The nanobody covered a largely helical surface of the Verruc_Plancto-restricted protein from a Planctomycetota bacterium. A helix bearing both charged and hydrophobic side chains ran through the site, flanked by the target's N-terminal segment, part of another helix and a leucine-containing loop.

Target sequence, possibly a single domain of the protein: MNDALEERLGTLCRRDPRYTRNAYTFVLEALDRTIQRLEAARTTSRHVGGKELLAGIRDFGRERFGPMAKEVFNHWGVLATEDFGQIVFNMISIGLLQRRPQDSIQDFADGYDFERVFERDYRVRVPWEELKS

Starting nanobody: QVQLAESGGGLVQAGGSLRLSCAASGRTSGILTMGWFRQAPGKERDFVAGIWIFNGNTYYADSVKGRFTITRDNYKNTLYLQMDSLKPEDTAVYYCKGFVISGDNDGLYYVWGQGTLVTVSS

Predicted complex (target, then binder):
Amino acid sequence: MNDALEERLGTLCRRDPRYTRNAYTFVLEALDRTIQRLEAARTTSRHVGGKELLAGIRDFGRERFGPMAKEVFNHWGVLATEDFGQIVFNMISIGLLQRRPQDSIQDFADGYDFERVFERDYRVRVPWEELKS
Amino acid sequence: QVQLAESGGGLVQAGGSLRLSCAASGRTSGILTMGWFRQAPGKERDFVAGIWIFNGNTYYADSVKGRFTITRDNYKNTLYLQMDSLKPEDTAVYYCKGFVISGDNDGLYYVWGQGTLVTVSS
């Protein structure tokens, strides 16, 4: 049990009841995996911008939940990418994450549509889609 | 603060097996993720495997999937990497990494072990 994280999740959920504990732990997991994928090879913590984090959330959401990712996010109170932005800034507000001057909640606005990314694009991600990337 | 110490490295023949350990000490209650990275001579560190402590989710690099298994001892805060079907290209210094919530400055940081050498001979 990670008591330090549990205390912080309690504070977050009390201050903003829109989002569940799972929304925050998912974003923290996605952040760590995004940093790993950016291959920060050498040293210290690497700060991830909002665009990179949203891409990581998309990929890890597909990996963990597949076509059910939208429904899972909605259960957490997350209806659009803007909600992930609010979650990140809630964590900044209690000191769990650090903000750089270039970080803006606006980086999460108009990121992607959950239905398109997790339901429509998932069904057309068969082999030829890999050839386009 | 958190400290990580790797052990279990050594010389092994191709096709063989080896088990690495990473013992975490200090303020281990703040550890969110533990994982393994490796660095071959002249190359950058590459991700090998990781585990998210909160839910036990595991992640593997494609090059080791099916051959390596990451586990942890919840009681001892010790991370293990079971390496089977080893190949010469697995030769590297293996580093343990922790993703940690700070108690002092209320932020997140990474901590690295000193590394343990794995040599796979043909």
């Amino acid at each position: 049990m990670n008591d330090a994280l549990e205390e912080r999740l309690g504070t977050l959920c009390r201050r903003d009841p829109r989002y569940t504990r799972n929304a925050y732990t998912f974003v923290l997991e996605a952040l760590d995996r995004t940093i790993q994928r950016l291959e920060a090879a050498r040293t210290t913590s690497r700060h991830v911008g909002g665009k990179e984090l949203l891409a990581g959330i998309r990929d890890f959401g597909r990996e963990r939940f597949g076509p059910m990712a939208k429904e899972v996010f909605n259960h957490w109170g997350v209806l659009a990418t803007e909600d992930f932005g609010q979650i990140v800034f809630n964590m900044i507000s209690i000191g769990l994450l650090q903000r750089r001057p270039q970080d803006s909640i606006q980086d999460f606005a108009d990121g992607y549509d959950f239905e398109r990314v997790f339901e429509r694009d998932y069904r057309v991600r068969v082999p030829w889609e890999e050839l386009k990337s | 603060q958190v400290q990580l110490a790797e052990s279990g490295g050594g010389l092994v023949q191709a096709g063989g097996s080896l088990r690495l350990s990473c013992a975490a000490s200090g303020r281990t209650s703040g550890i969110l993720t533990m994982g393994w990275f490796r660095q071959a001579p002249g190359k950058e560190r590459d991700f090998v495997a990781g585990i998210w402590i909160f839910n036990g989710n595991t992640y593997y690099a494609d090059s080791v999937k099916g051959r390596f298994t990451i586990t942890r001892d919840n009681y001892k805060n010790t991370l293990y990497l079971q390496m089977d079907s080893l190949k010469p290209e697995d030769t590297a210094v293996y580093y343990c990494k922790g993703f940690v919530i700070s108690g002092d400055n209320d932020g997140l940081y990474y901590v690295w072990g000193q590394g343990t050498l794995v040599t796979v001979s043909s």

All structures and binding effects here were computed rather than measured, and would need experimental confirmation. Residues are numbered sequentially along each chain, not by an antibody scheme. A script chose the edits and applied them to the reference, meaning the best design so far.

## Step 1: F99D

F99D replaced a CDR3 phenylalanine that rested against target D32. Predicted affinity decreased relative to the reference, and the edit was dropped. The variant could not be placed reliably on the target. A likely cause was that aspartate removed the ring's packing surface and brought a negative charge close to another.

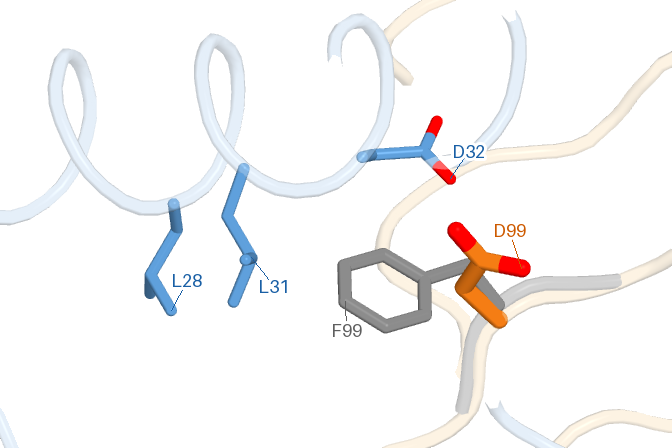
F99D overlaid on the reference pose near target L28, L31 and D32, with the old side chain gray, the new one orange and target residues blue. Here and below, any dashes link polar atoms that lie close in one sampled model; the text follows the consensus of the predictions, so the two can differ.

## Step 2: W52K+F54T

In CDR2, W52 packed against target L28 and E29, and F54 against target L5 and T25. Given W52K+F54T, the variant was expected to fall far short of the reference in binding, and it was discarded. Its pose was uncertain. Losing both aromatic rings probably removed useful packing, though neither edit could be blamed alone.

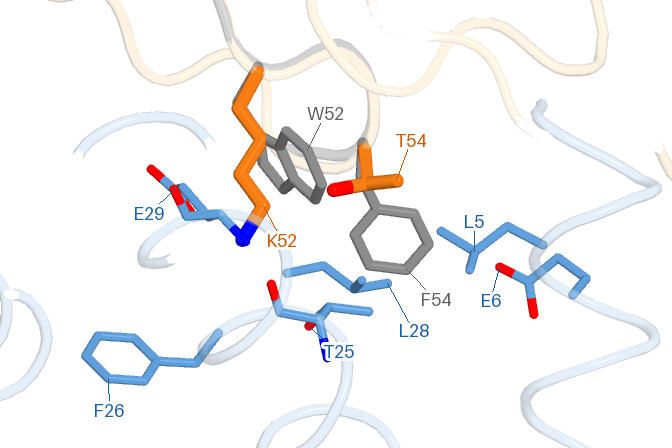
W52K+F54T overlaid on the reference pose, with target L5, T25, L28 and E29.

## Step 3: W52K+I101L

W52K+I101L again replaced the tryptophan over target L28 and E29, along with a CDR3 isoleucine touching target R8 and L96. The variant was predicted to be a much weaker binder and was not kept. No dependable pose emerged. The shared W52K was the natural suspect, despite the nearby negative charge of target E29, but it was never tested alone.

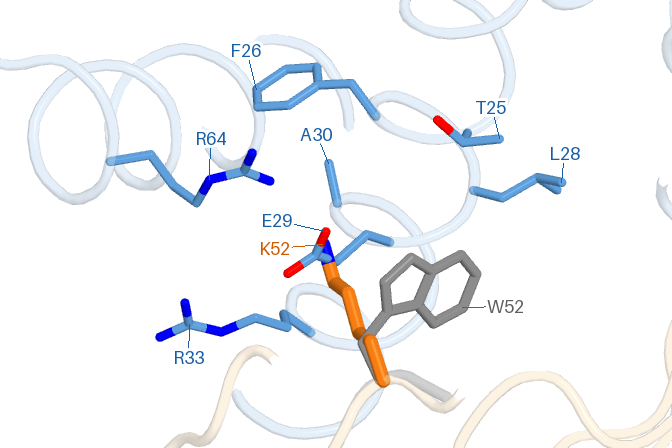
W52K overlaid on the reference pose, with target T25, L28, E29 and R33.

## Step 4: T33F

T33F changed a CDR1 threonine that both hydrogen-bonded to and packed against target D32. For predicted binding, the edit was detrimental, so threonine stayed. The new contacts could not be established. Phenylalanine has no hydroxyl to offer the carboxylate, and its ring may also have been too large for the space.

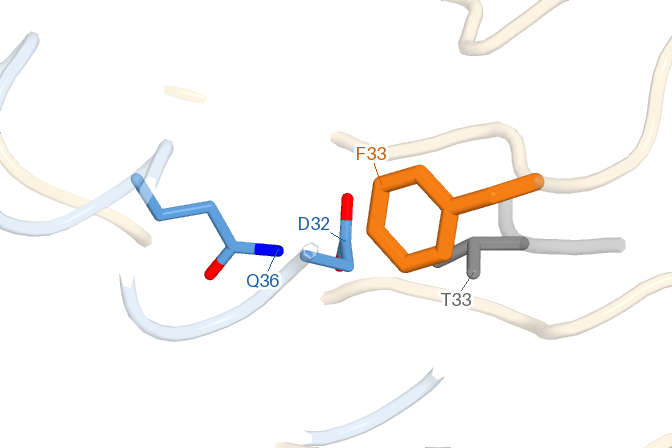
T33F beside target D32 and Q36.

## Step 5: N57W

N57W replaced a CDR2 asparagine that hydrogen-bonded to target E29 and lay against target R64. Computed affinity fell below that of the reference, which was retained. With no trustworthy pose to inspect, the simplest inference was that a bulky indole could not reproduce the small amide's hydrogen bond.

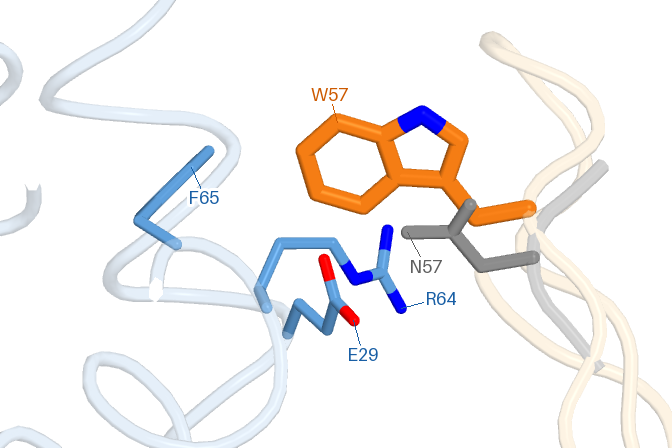
N57W with target E29, R64 and F65.

## Step 6: G30N+W52F

G30 in CDR1 only grazed target N2, while binder W52 lay on target L28 and E29. Given G30N+W52F, the variant was expected to surpass the reference in binding by a wide margin, and it became the new reference.

Binder N30 brushed target N2 and A4, and F52 packed against target T25 and E29. CDR3 gained contacts too: I101 met target L5, N105 hydrogen-bonded to target R8, and D106 to target Q98. The smaller ring may have let the nanobody seat better, or asparagine may have restrained CDR1. The two contributions could not be separated.

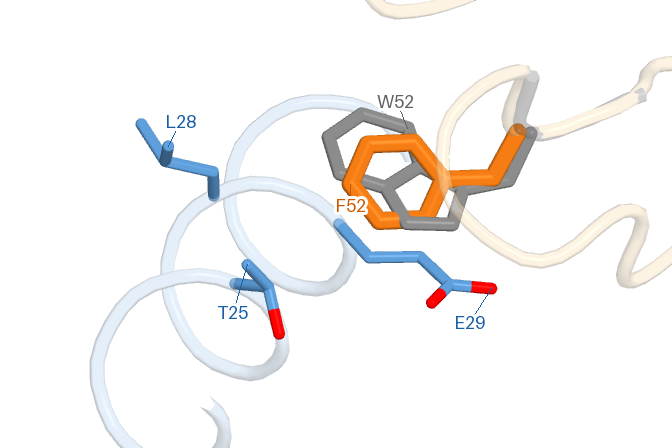
W52F with target T25, L28 and E29.

## Step 7: K97E

K97E reversed the charge of a CDR3 lysine that formed a salt bridge with target E39. The variant was modelled as by far the weaker binder and was set aside. Its placement was unresolved, but the edit had probably turned an attraction into repulsion between carboxylates.

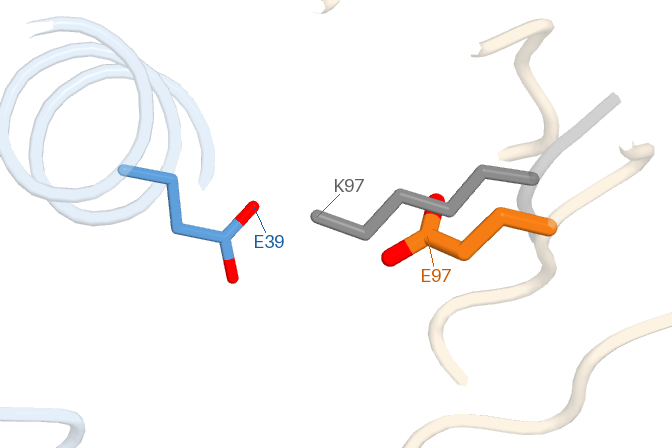
K97E and target E39.

## Step 8: T33I

T33I returned to the binder threonine that touched and hydrogen-bonded to target D32. As far as predicted binding went, it was strongly detrimental, and the reference stood. No reliable complex was obtained. Isoleucine keeps threonine's branching but puts an ethyl group in place of the hydroxyl. Together with T33F, this suggested a need for the hydrogen bond, a small side chain, or both.

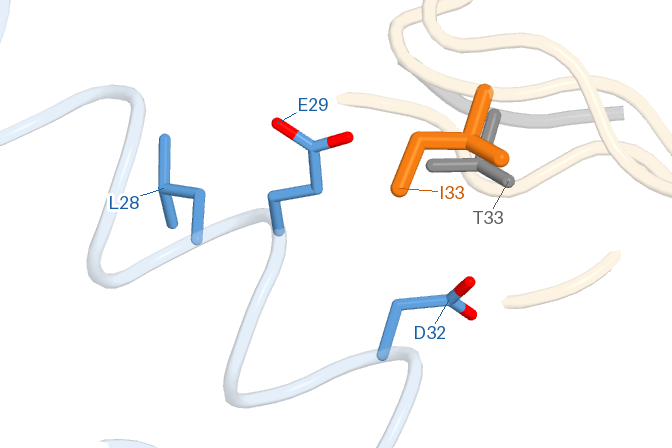
T33I with target L28, E29 and D32.

## Step 9: T33S

T33S removed the methyl group from the same threonine facing target D32. Predicted affinity increased relative to the reference, and the edit was carried forward.

Binder S33 kept the hydrogen bond to target D32 without packing against it. Binder F52 gained contact with target L28, while I101 lost its packing with target R8 and D106 its hydrogen bond to target Q98. The hydroxyl seemed to be the useful part of threonine, and the methyl may have crowded the site, consistent with the losses from larger residues.

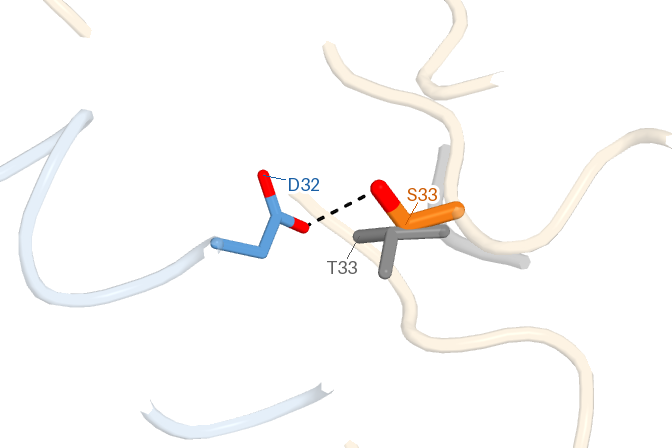
T33S beside target D32.

## Step 10: N105Y

N105 in CDR3 hydrogen-bonded to target R8 and made a backbone hydrogen bond with target Q98. With N105Y, the variant was expected to fall short of the reference in binding, so asparagine remained. The tyrosine found no consistent contact with the target. It apparently gave up the polar interactions without finding a surface for its ring.

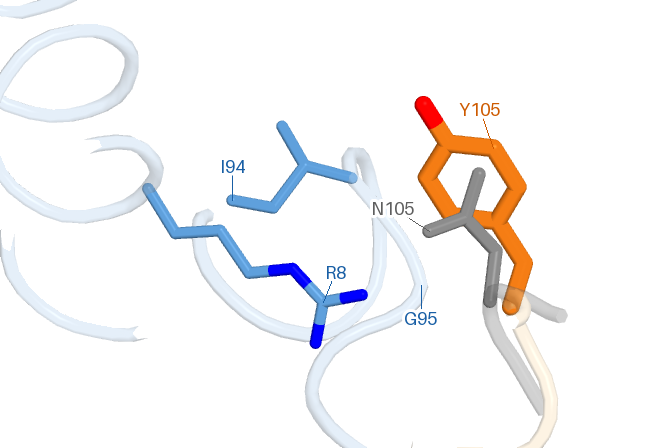
N105Y with target R8, I94 and G95.

## Step 11: D106S

D106S altered a CDR3 aspartate that by now only skimmed target G95 and Q98. The variant was predicted to bind about as well as the reference, which was kept. Serine made the same faint contacts. Although D106 had formed a salt bridge with target R8 in the starting design, its charge seemed to add little in the current pose.

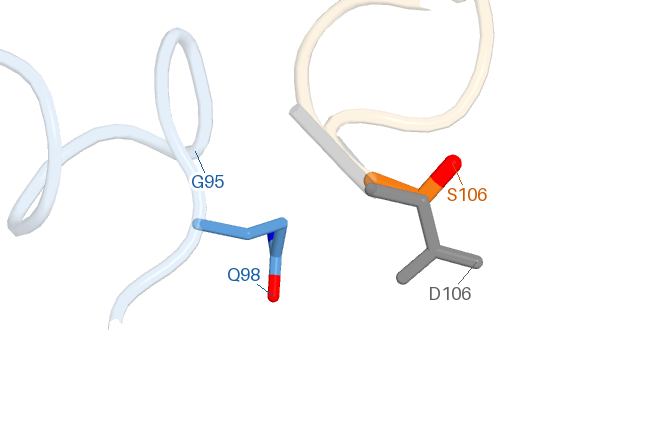
D106S with target G95 and Q98.

## Step 12: L108F

L108F enlarged a CDR3 leucine that sat against target L97. The edit was computed to be detrimental to binding and was not adopted.

Phenylalanine reached target L31 and I35 as well as L97, and framework F37 gained contact with target Q36, but binder I101 lost target L5. The contacts did not clearly explain the decline, although the larger ring may have shifted CDR3 away from a better fit.

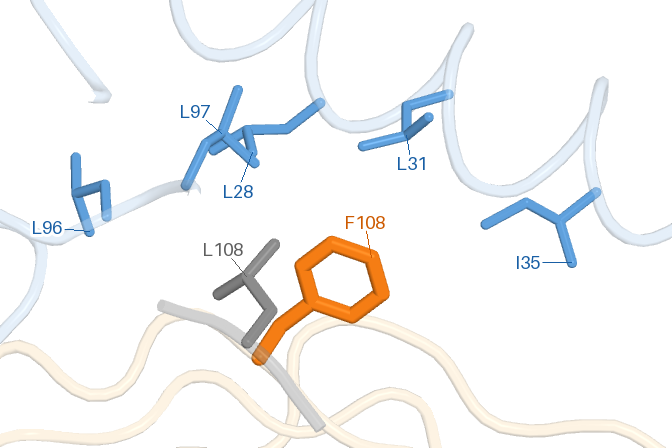
L108F with target L28, L31, I35, L96 and L97.

## Step 13: F52Y+I101Q

F52Y+I101Q changed the binder ring lying on target L28 and E29 and the isoleucine nestled against target A4, L5 and L96. Predicted affinity dropped sharply, leaving the reference unchanged. The variant had no well-defined pose. Both edits added polar groups where nonpolar side chains had packed, a plausible cost that could not be assigned to either alone.

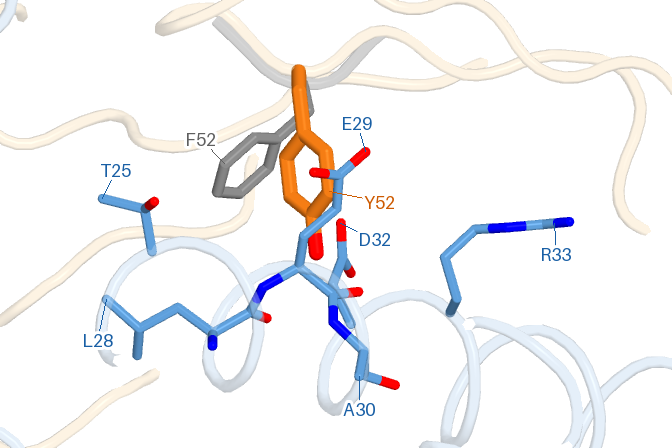
F52Y overlaid on the reference pose, with target L28, E29, D32 and R33.

## Step 14: S33Y+F52E

Binder S33 hydrogen-bonded to target D32, and binder F52 covered target L28 and E29. Given S33Y+F52E, binding was expected to be far weaker, and both edits were rejected. The contacts remained uncertain. Tyrosine may have overfilled position 33, while glutamate could have been repelled by target E29 and D32.

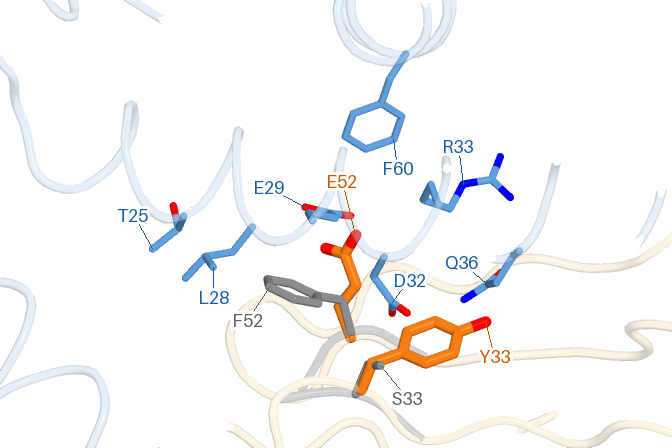
S33Y+F52E overlaid on the reference pose, with target L28, E29, D32 and Q36.

## Step 15: F52Y+G107D

F52Y+G107D altered the ring on target L28 and E29 together with a CDR3 glycine whose backbone hydrogen-bonded to that of target G95. The variant was predicted to be the weaker binder and went no further.

Binder Y52 packed against target E29 and D32 and hydrogen-bonded to the latter, while binder S33 lost its own bond to that aspartate. Binder D107 touched target Q98 instead of making the backbone bond. Binder F54 also lost target L9, and Y59 lost target F60. The tyrosine hydroxyl may have displaced serine's, but the change in CDR3 could equally have mattered.

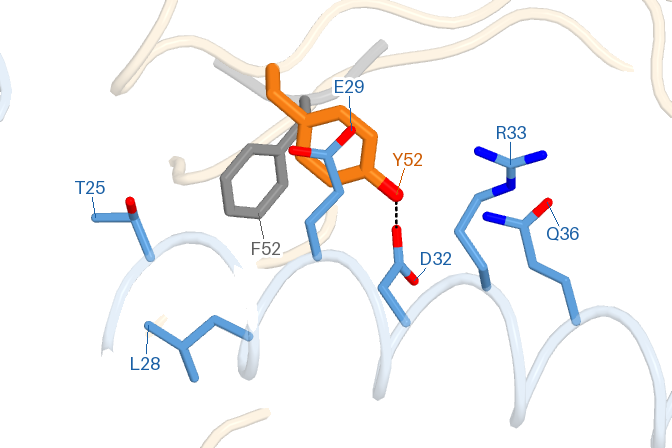
F52Y with target L28, E29, D32 and Q36.

## Step 16: Y59F

Y59F removed the hydroxyl from a CDR2 tyrosine that hydrogen-bonded to target E29 and packed against target E29, R33 and F60. For predicted binding it was roughly neutral, and tyrosine was retained.

Binder F59 lay against target R33 and Q36 without the hydrogen bond. Binder F37 gained target Q36, and F52 lost target L28. The hydroxyl appeared dispensable, perhaps because binder N55 and N57 could also serve target E29.

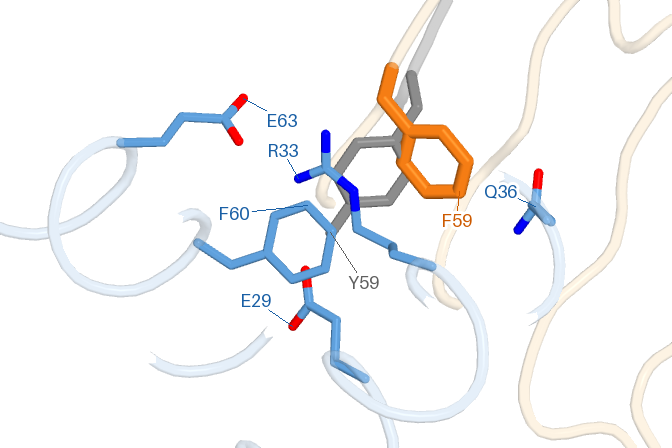
Y59F with target E29, R33, Q36 and F60.

## Step 17: F54P

F54P replaced a CDR2 phenylalanine that spread across target M1, L5, E6, L9 and T25. Computed affinity increased, and the variant became the reference.

Proline kept only the contact with target L5, while binder I101 regained target R8. The smaller contact surface did not itself explain the gain. Proline may have held CDR2 in a suitable shape or relieved crowding against the target's first helix.

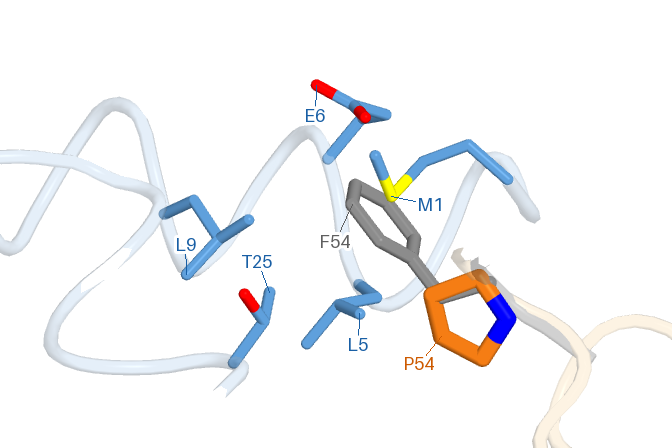
F54P with target M1, L5, E6, L9 and T25.

## The resulting design

The best design carried G30N+T33S+W52F+F54P. It was predicted to bind far better than the starting nanobody, and its interface was modelled with confidence.

Final nanobody: QVQLAESGGGLVQAGGSLRLSCAASGRTSNILSMGWFRQAPGKERDFVAGIFIPNGNTYYADSVKGRFTITRDNYKNTLYLQMDSLKPEDTAVYYCKGFVISGDNDGLYYVWGQGTLVTVSS

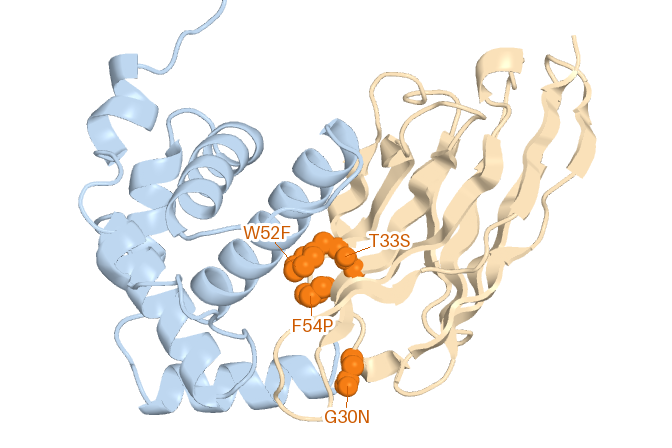
The final complex, with the target pale blue, the binder pale orange and the side chains changed by G30N+T33S+W52F+F54P as orange spheres.

The predictions favored a close, uncrowded fit along the target's acidic helix. Target D32 was best served by a small hydroxyl residue at binder position 33, serine over threonine, with the F99 ring alongside and a hydrogen bond from the untested Y110. Target E39 favored the positive charge of binder K97. Around target L28 and E29, the preferred binder had a small amide at 57 and phenylalanine at 52, although that gain came jointly with N30. Either tyrosine or phenylalanine suited position 59.

Toward the target's N-terminal helix and the loop around its G95, the predictions favored proline at binder position 54, asparagine at 105 and leucine at 108. Binder I101 and G107 also looked worth keeping, on the weaker evidence of paired edits, while the charge at 106 was dispensable. The changes to avoid were acidic residues facing the target's carboxylates, bulk at 33, large rings in place of hydrogen-bonding asparagines and, less certainly, charged or polar groups at 52.